The site on this TIGR03667 family PPOX class F420-dependent oxidoreductase posed a mixed chemical problem. Aromatic and aliphatic side chains lay among charged ones, so a binder had to cover greasy surface without stranding polar groups.

Target sequence: MTIHAPSPRLLPDPGTEFGARVRRRLAEERVVWLTAVADDGTPQPNPVWFVWDGDAFLIYTSPDSRRMRHLLRRPRVSLHFNGDEVGHDIVVFGGVAEQVPEPRPAVEVPEYHAKYREAIDRVFGGPGEFTRTHPVALRIRPTSLRGR

Starting minibinder, 92 residues: GLVDLDLSGFTEDEQKQISLAIRIVYQATEARAVRLTDEQIREAVKEDLQAAFIANEIDSGTPSPEEQRFLDDAAEKLARKVLEAKAEAEAQ

Predicted starting complex, target first:
């Protein structure tokens, strides 16, 4: 099933196998690969934490990250999930990144809290440290979806 | 420090982030170690250190084949510290 680019209907019909799988992966996957383009044109894929808010990817990061520098200049990105070991289960988004003005702390976003609270506790010692080190929010609205 | 690691390949900010993550992951794993097998402790430490690198966007700025070996070495040394603490607590 080929996926169209229009924003209100980007995700395929949930009644199809691909549409259901895409929605499950958006809800359940803990890591997505975000590819940004560096100043010299090099694509740079990196794994990131994310949540899907119904319309877009929401990612929290540091203001000093190399990723921020690239995205502020070249906001068109790709996002993909891992496939299986033989290259099946392909889900690839194209999208446009924007910095969220005056974002809520990550742990006050219900989807982010539900997905990452335990990891934040174990890895950062709690939401205070995570908020301090990840005050920037990026919202990436998909413009295309491709896969099988 | 808590474990002996060569951090010279990381930026000063990354070294601070790695050192903090190691301490926090140690404390969290040690606190629940009584409920975990040795293998579960090794898996938990490795998983949480990997999560720390992802969440903090840690890399050396120039990819090297050594980064995964560094993470594996750090996880093994840290897990060993948790296991030593668990064994000492049980001997008491």
């Amino acid at each position: 099933m080929t996926i169209h680019a229009p924003s209100p209907r980007l995700l395929p019909d949930p009644g199809t196998e691909f549409g259901a799988r895409v929605r499950r992966r958006l809800a359940e996957e803990r890591v997505v690969w975000l590819t940004a383009v560096a100043d010299d044109g090099t694509p740079q894929p990196n794994p990131v934490w994310f949540v899907w808010d119904g319309d877009a990817f929401l990612i929290y990061t540091s203001p000093d990250s190399r990723r921020m520098r690239h995205l502020l200049r070249r906001p068109r990105v790709s996002l993909h999930f891992n496939g299986d070991e033989v290259g099946h289960d392909i889900v690839v988004f194209g999208g446009v990144a924007e910095q969220v003005p005056e974002p809520r702390p990550a742990v006050e976003v219900p989807e982010y809290h539900a997905k990452y609270r335990e990891a934040i506790d174990r890895v950062f010692g709690g939401p205070g440290e995570f908020t301090r080190t990840h005050p920037v929010a990026l919202r990436i609205r998909p413009t295309s979806l491709r896969g099988r | 420090g808590l474990v002996d690691l060569d951090l010279s390949g990381f930026t000063e900010d990354e070294q601070k982030q790695i050192s903090l993550a190691i301490r926090i992951v140690y404390q969290a794993t040690e606190a629940r170690a009584v409920r975990l097998t040795d293998e579960q402790i090794r898996e938990a430490v490795k998983e949480d250190l990997q999560a720390a690198f992802i969440a903090n966007e840690i890399d050396s700025g120039t990819p090297s084949p050594e980064e995964q070996r560094f993470l594996d070495d750090a996880a093994e040394k840290l897990a060993r510290k948790v296991l030593e603490a668990k064994a000492e607590a049980e001997a008491q």

The structures and outcomes here are computed predictions, none of them checked by experiment. Each design was built from, and compared with, the best one so far, called the reference. All swaps were in the binder.

## Design 1: N56H + E57L

Binder N56 had rested on target F124, while binder E57 hydrogen-bonded to target T61 and S65 and formed a salt bridge with R67. The predicted binding verdict was much worse, and the starting design remained the reference. No reliable pose emerged. Leucine cannot supply glutamate's polar bonds, a plausible cost, though histidine may have contributed.

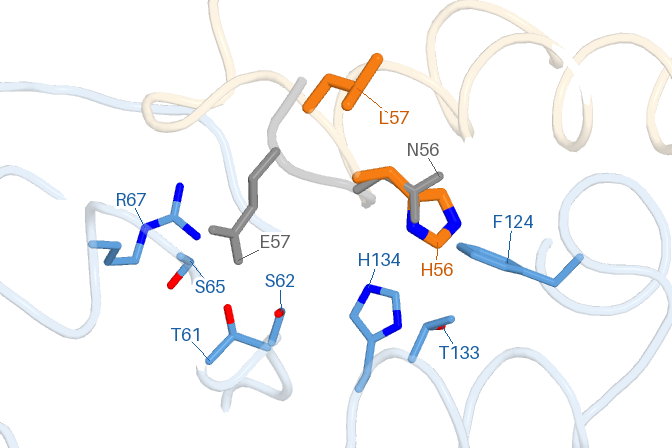
N56H + E57L overlaid on the earlier pose near target T61, S65, R67 and F124, with old side chains gray, new ones orange and target residues blue. The close-ups each come from a single predicted structure, whose polar contacts are dashed; only those that persist from model to model count as bonds in the text.

## Design 2: I24W + D48Y

Binder I24 had touched target V123 and F124; binder D48 lay against target R122 and V123, pairing with the arginine's charge. Were these swaps adopted, the target was predicted to be held far more weakly, so they were dropped. The binder's placement became uncertain, perhaps through aromatic crowding and loss of the salt bridge.

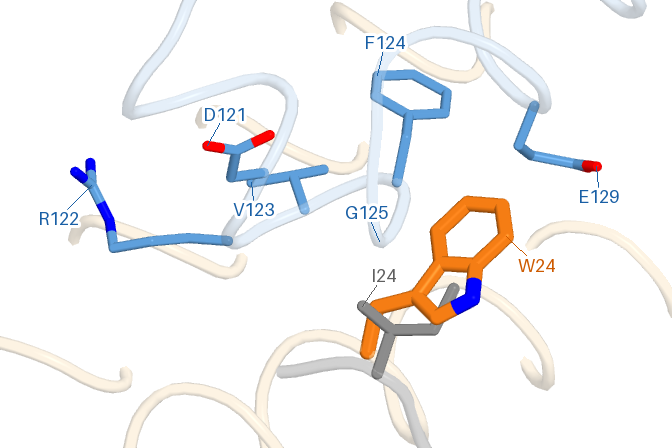
I24W overlaid on the earlier pose beside target V123 and F124.

## Design 3: A55V + E57A

Binder A55 had nestled against target W49 and F124, with a backbone hydrogen bond to H134; binder E57 engaged target T61, S65 and R67. For predicted binding, the pair was highly detrimental and was discarded. No dependable complex appeared. Valine may have crowded the aromatic rings, while alanine offered no polar replacement for glutamate.

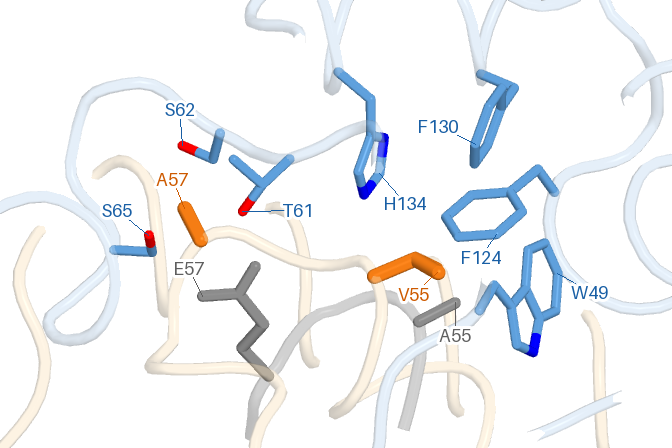
A55V + E57A near target W49, T61, S65 and F124.

## Design 4: I24E + E57D

Binder I24 had covered target V123 and F124, and binder E57 reached target T61, S65 and R67. After these swaps, computed affinity was far lower, leaving the reference unchanged. The pose was unresolved. Aspartate kept the charge but may have fallen short, while the new glutamate risked burying a charge against nonpolar surface.

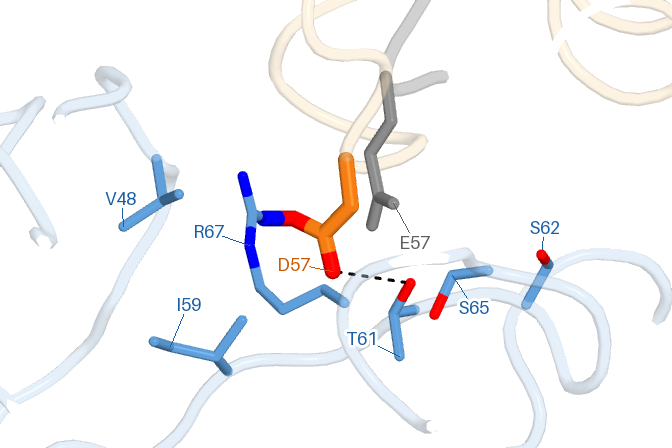
E57D near target T61, S65 and R67.

## Design 5: I24Y + D48H

Binder I24 had adjoined target V123 and F124, and binder D48 paired with target R122. With these swaps, predicted binding weakened sharply, and neither was kept. No convincing arrangement was found. As in design 2, a large ring at 24 accompanied charge loss at 48, leaving their effects entangled.

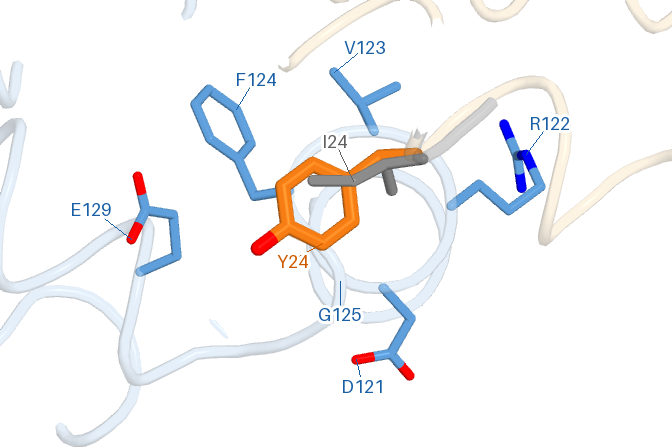
I24Y overlaid on the earlier pose beside target V123 and F124.

## Design 6: A21D + E57F

Binder A21 had only grazed target V123, whereas binder E57 bonded to target T61, S65 and R67. Modelled affinity following the swaps turned out far lower, and the reference stood. The binder adopted a different pose, in which neither new residue kept a consistent target contact. Losing glutamate's bonds or bringing a charge near V123 may have displaced it.

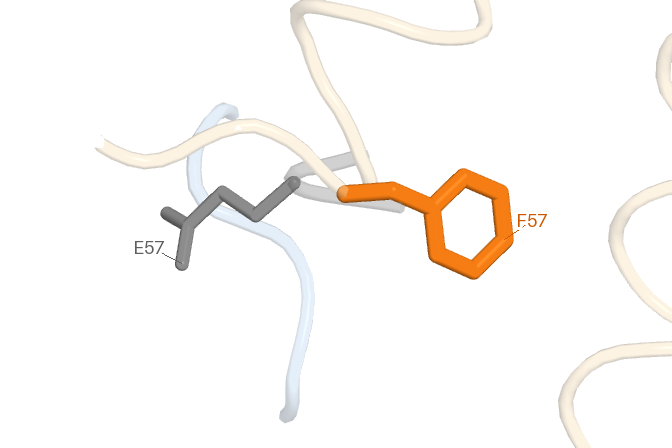
E57F, with the old binder overlaid on the new pose and no target residue close enough to draw.

## Design 7: A55K + E57Q

Binder A55 had sat against target W49 and F124, and binder E57 paired with target R67. The computed verdict was much poorer binding, so both swaps were rejected. No trustworthy pose resulted. Glutamine retained hydrogen-bonding groups but no charge, and lysine probably fitted poorly among the rings.

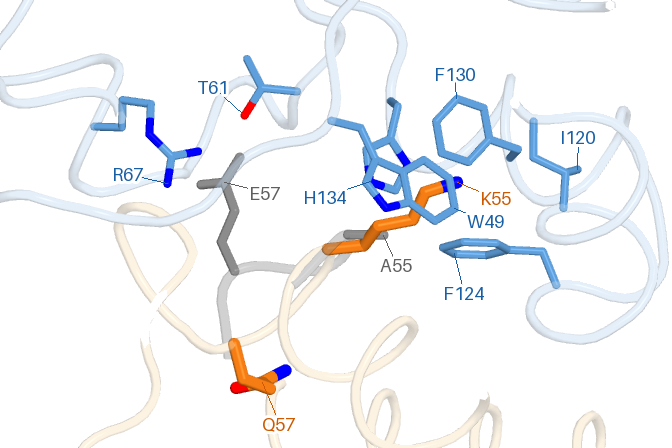
A55K + E57Q overlaid on the earlier pose near target W49, T61, R67 and F124.

## Design 8: D48E + A55I

Binder D48 had formed the salt bridge to target R122, and binder A55 met target W49 and F124. Adopting these swaps was expected to loosen the hold greatly, and they were set aside. Docking was uncertain even though the charge was preserved, suggesting a problem of size at either position.

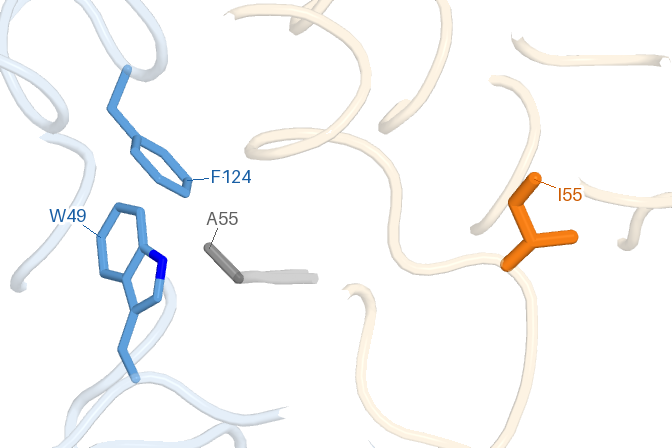
A55I overlaid on the earlier pose beside target W49 and F124.

## Design 9: A28W + I54F

Binder A28 had touched target R122, and binder I54 leaned on target P47 and V48. As far as predicted binding went, the swaps were very harmful and were not retained. The complex had no well-defined geometry. Either ring may have overfilled a space suited to a smaller side chain.

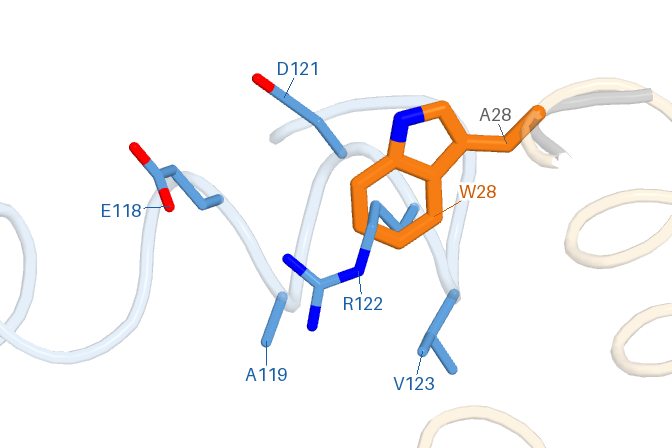
A28W overlaid on the earlier pose near target A119, R122 and V123.

## Design 10: D48E + G61E

Binder D48 had paired with target R122, while binder G61, in a loop, brushed target R66. Afterwards, predicted affinity was much lower, and the reference was unchanged. No credible pose formed, although both new acids could in principle pair with arginine. Extra length at 48 or lost glycine flexibility might have been responsible.

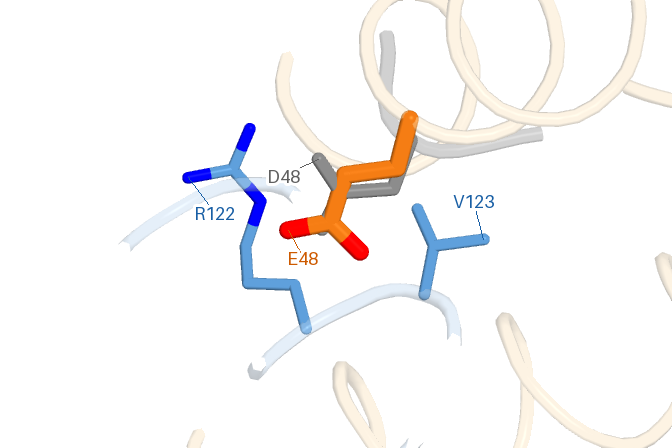
D48E beside target R122 and V123.

## Design 11: A28L + A51M

Binder A28 had contacted target R122, and binder A51 only skimmed target W49 and V123. With this pair, computed binding weakened greatly, and it was abandoned. Binder L28 still met R122, M51 rested on W49, and binder E14 gained a salt bridge to target R66. These contacts did not explain the decline.

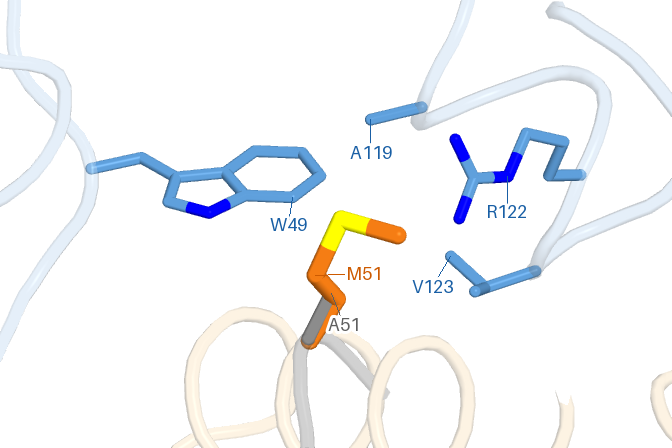
A51M near target W49, R122 and V123.

## Design 12: A28S + A51L

Again, binder A28 had met target R122, with binder A51 at the fringe of target W49 and V123. Predicted affinity following these swaps turned out higher, and this design became the reference.

Binder S28 kept the R122 contact and hydrogen-bonded to its backbone. Binder L51 lay against W49, with a backbone hydrogen bond to it. Elsewhere, binder V25 reached target V123, binder I54 reached W49, and binder E47 formed a salt bridge with target R30. A small hydroxyl and a fitting hydrocarbon may together have seated both binder helices better.

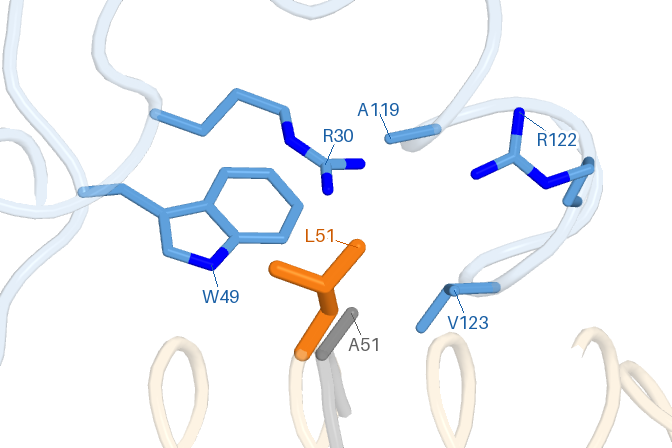
A51L near target R30, W49 and V123.

## Design 13: D48K + L51I

Binder D48 had paired with target R122, and binder L51 covered target W49. The predicted verdict was far worse binding, so design 12 remained the reference. The binder found no reliable position. Lysine probably turned attraction to R122 into repulsion, and isoleucine's branching may have added to the cost.

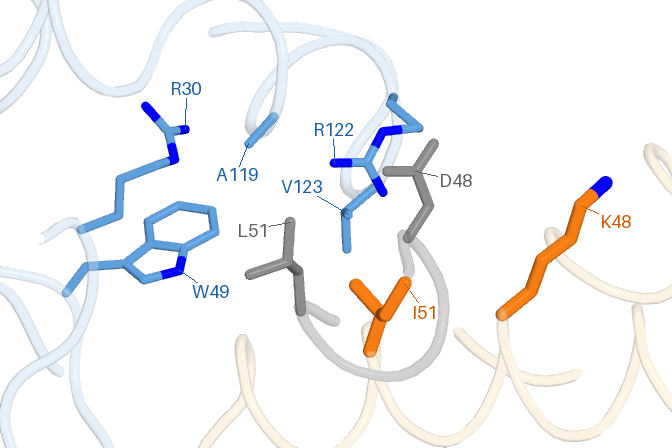
D48K + L51I near target W49, R122 and V123.

## Design 14: I24L + L51I

Binder I24 had touched target V123 and F124, and binder L51 engaged target W49. Were these swaps adopted, the predicted hold would be weaker, so they were declined.

Binder L24 added target G125 to its contacts. Binder I51 touched W49 and V123 but lacked the backbone hydrogen bond, and the contacts that binder V25, E47 and I54 had gained in design 12 disappeared. Since both swaps merely exchanged isomers, shape probably mattered more than greasiness.

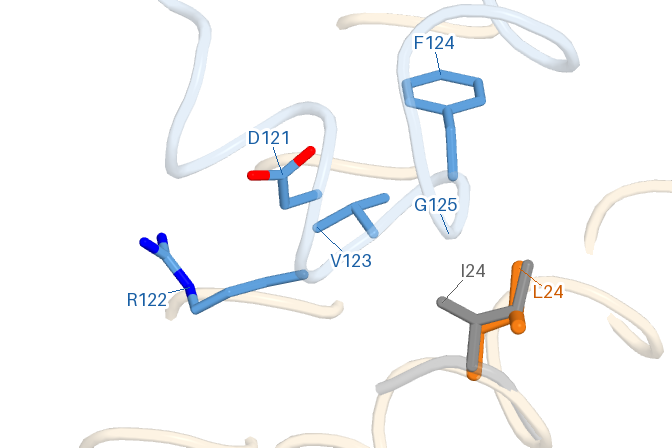
I24L beside target V123, F124 and G125.

## Design 15: E47D + L51F

Binder E47 had paired with target R30, and binder L51 lay on target W49. For modelled binding, the swaps were strongly detrimental and were dropped. No clear pose survived. Aspartate may have been too short for R30, or phenylalanine too bulky beside W49.

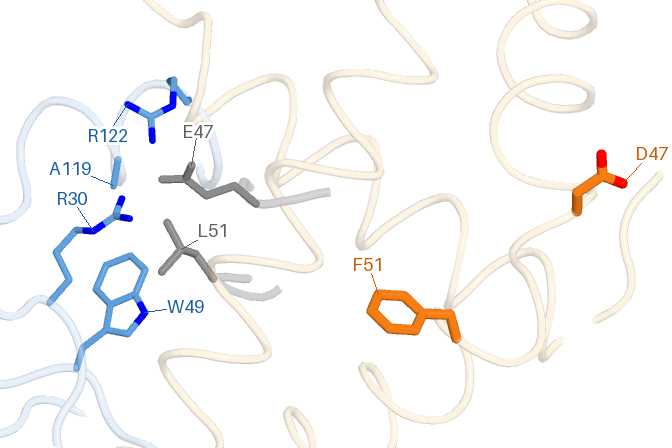
E47D + L51F overlaid on the earlier pose near target R30 and W49.

## Design 16: L20R + D48Y

Binder L20 had made marginal contact with target E129, and binder D48 paired with target R122. After the swaps, expected affinity was far lower, and the reference stood. The pose was indeterminate. Arginine could in principle have paired with E129, but tyrosine removed the acid at 48, possibly masking any benefit.

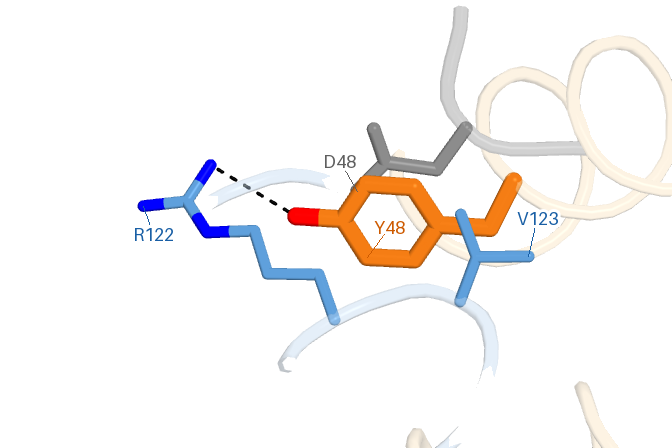
D48Y beside target R122 and V123.

## Design 17: D48W + E57W

Binder D48 and E57 had formed salt bridges with target R122 and R67, respectively. With both replaced, predicted binding weakened drastically, and neither swap was kept. No dependable complex emerged, plausibly because bulky neutral rings could replace neither charge pair.

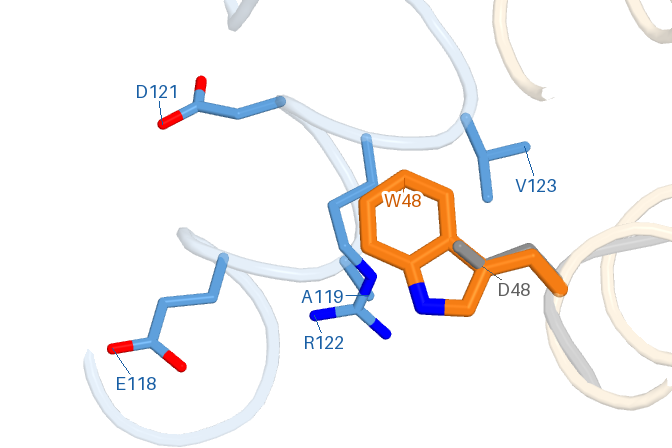
D48W overlaid on the earlier pose near target R122 and V123.

## Design 18: D13K + L20K

Binder D13 had lacked a lasting target contact, and binder L20 just reached target E129. Computed affinity following the swaps turned out higher, making this the reference.

Binder K13 formed a salt bridge with target D64, and K20 another with E129, despite the like charge of target R132 nearby. The lysines probably helped by engaging acids at the interface rim, though their contributions were not separated.

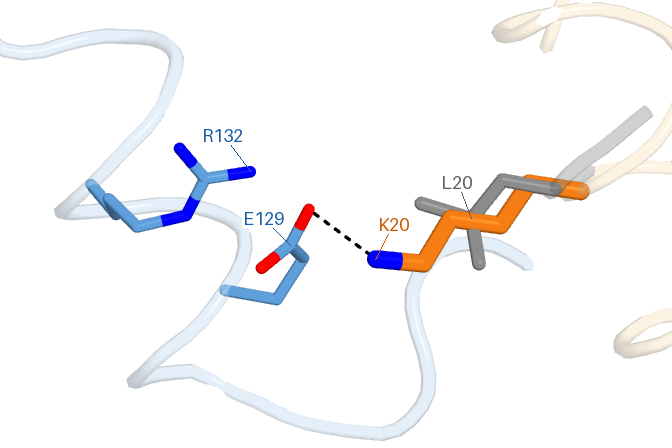
L20K near target E129 and R132.

## Design 19: I24N + V25I

Binder I24 had rested on target V123 and F124, and binder V25 on V123. The predicted verdict was improved binding, and both swaps were carried forward.

Binder N24 kept those contacts and hydrogen-bonded to the backbone of V123 and F124. Binder I25 stayed against V123 and made a backbone-to-backbone hydrogen bond with target R122. A compact, neutral amide apparently suited the exposed backbone of this greasy patch, although isoleucine may share the credit.

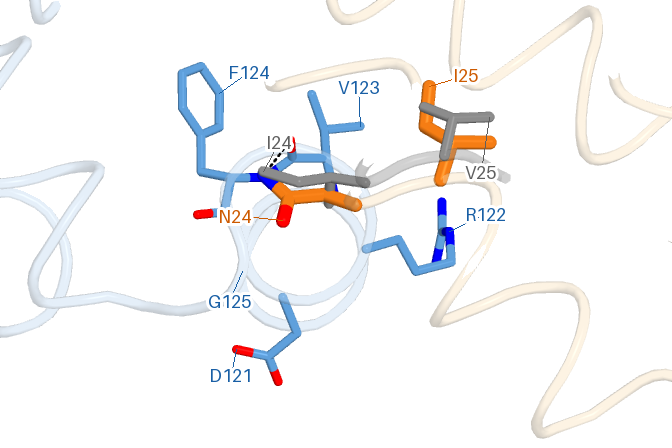
I24N + V25I beside target R122, V123 and F124.

## What the predictions favored

Design 19 was the best overall, carrying D13K + L20K + I24N + V25I + A28S + A51L. Its interface was confidently modelled, and its predicted binding was far better than the start's.

Final sequence: GLVDLDLSGFTEKEQKQISKAIRNIYQSTEARAVRLTDEQIREAVKEDLQLAFIANEIDSGTPSPEEQRFLDDAAEKLARKVLEAKAEAEAQ

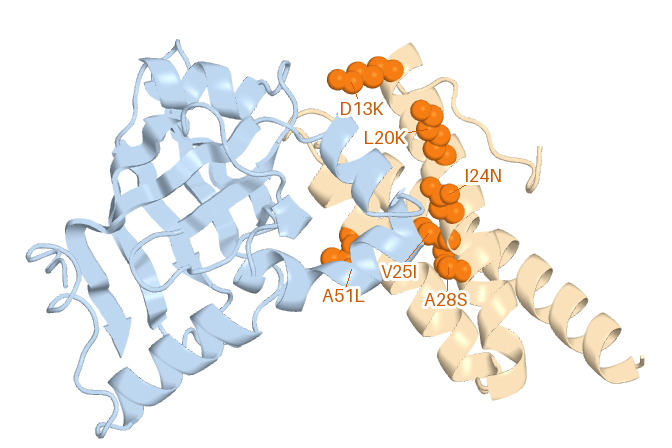
The final complex, with the target pale blue, the binder pale orange and side chains differing from the start as orange spheres.

Because swaps came in pairs, preferences at single positions remained inferences. At the nonpolar center, the predictions favored binder L51 against target W49, I54 against target V31, P47, V48 and W49, and a small A55 against target W49 and F124, with binder N56 also on F124. Along target R122 to F124, they favored a neutral amide at binder 24, isoleucine at 25 and a small residue at 28, where serine's hydrogen bond was no longer evident in the final design.

Around this center, they favored complementary charges: binder E47, D48 and E57 facing target R30, R122 and R67, and binder K13 and K20 facing target D64 and E129. Every design that altered D48 or E57 fared far worse, even with the charge preserved. The predictions therefore argued against changing those acids, enlarging A55, or placing aromatic rings at binder positions 24, 28, 51 and 54.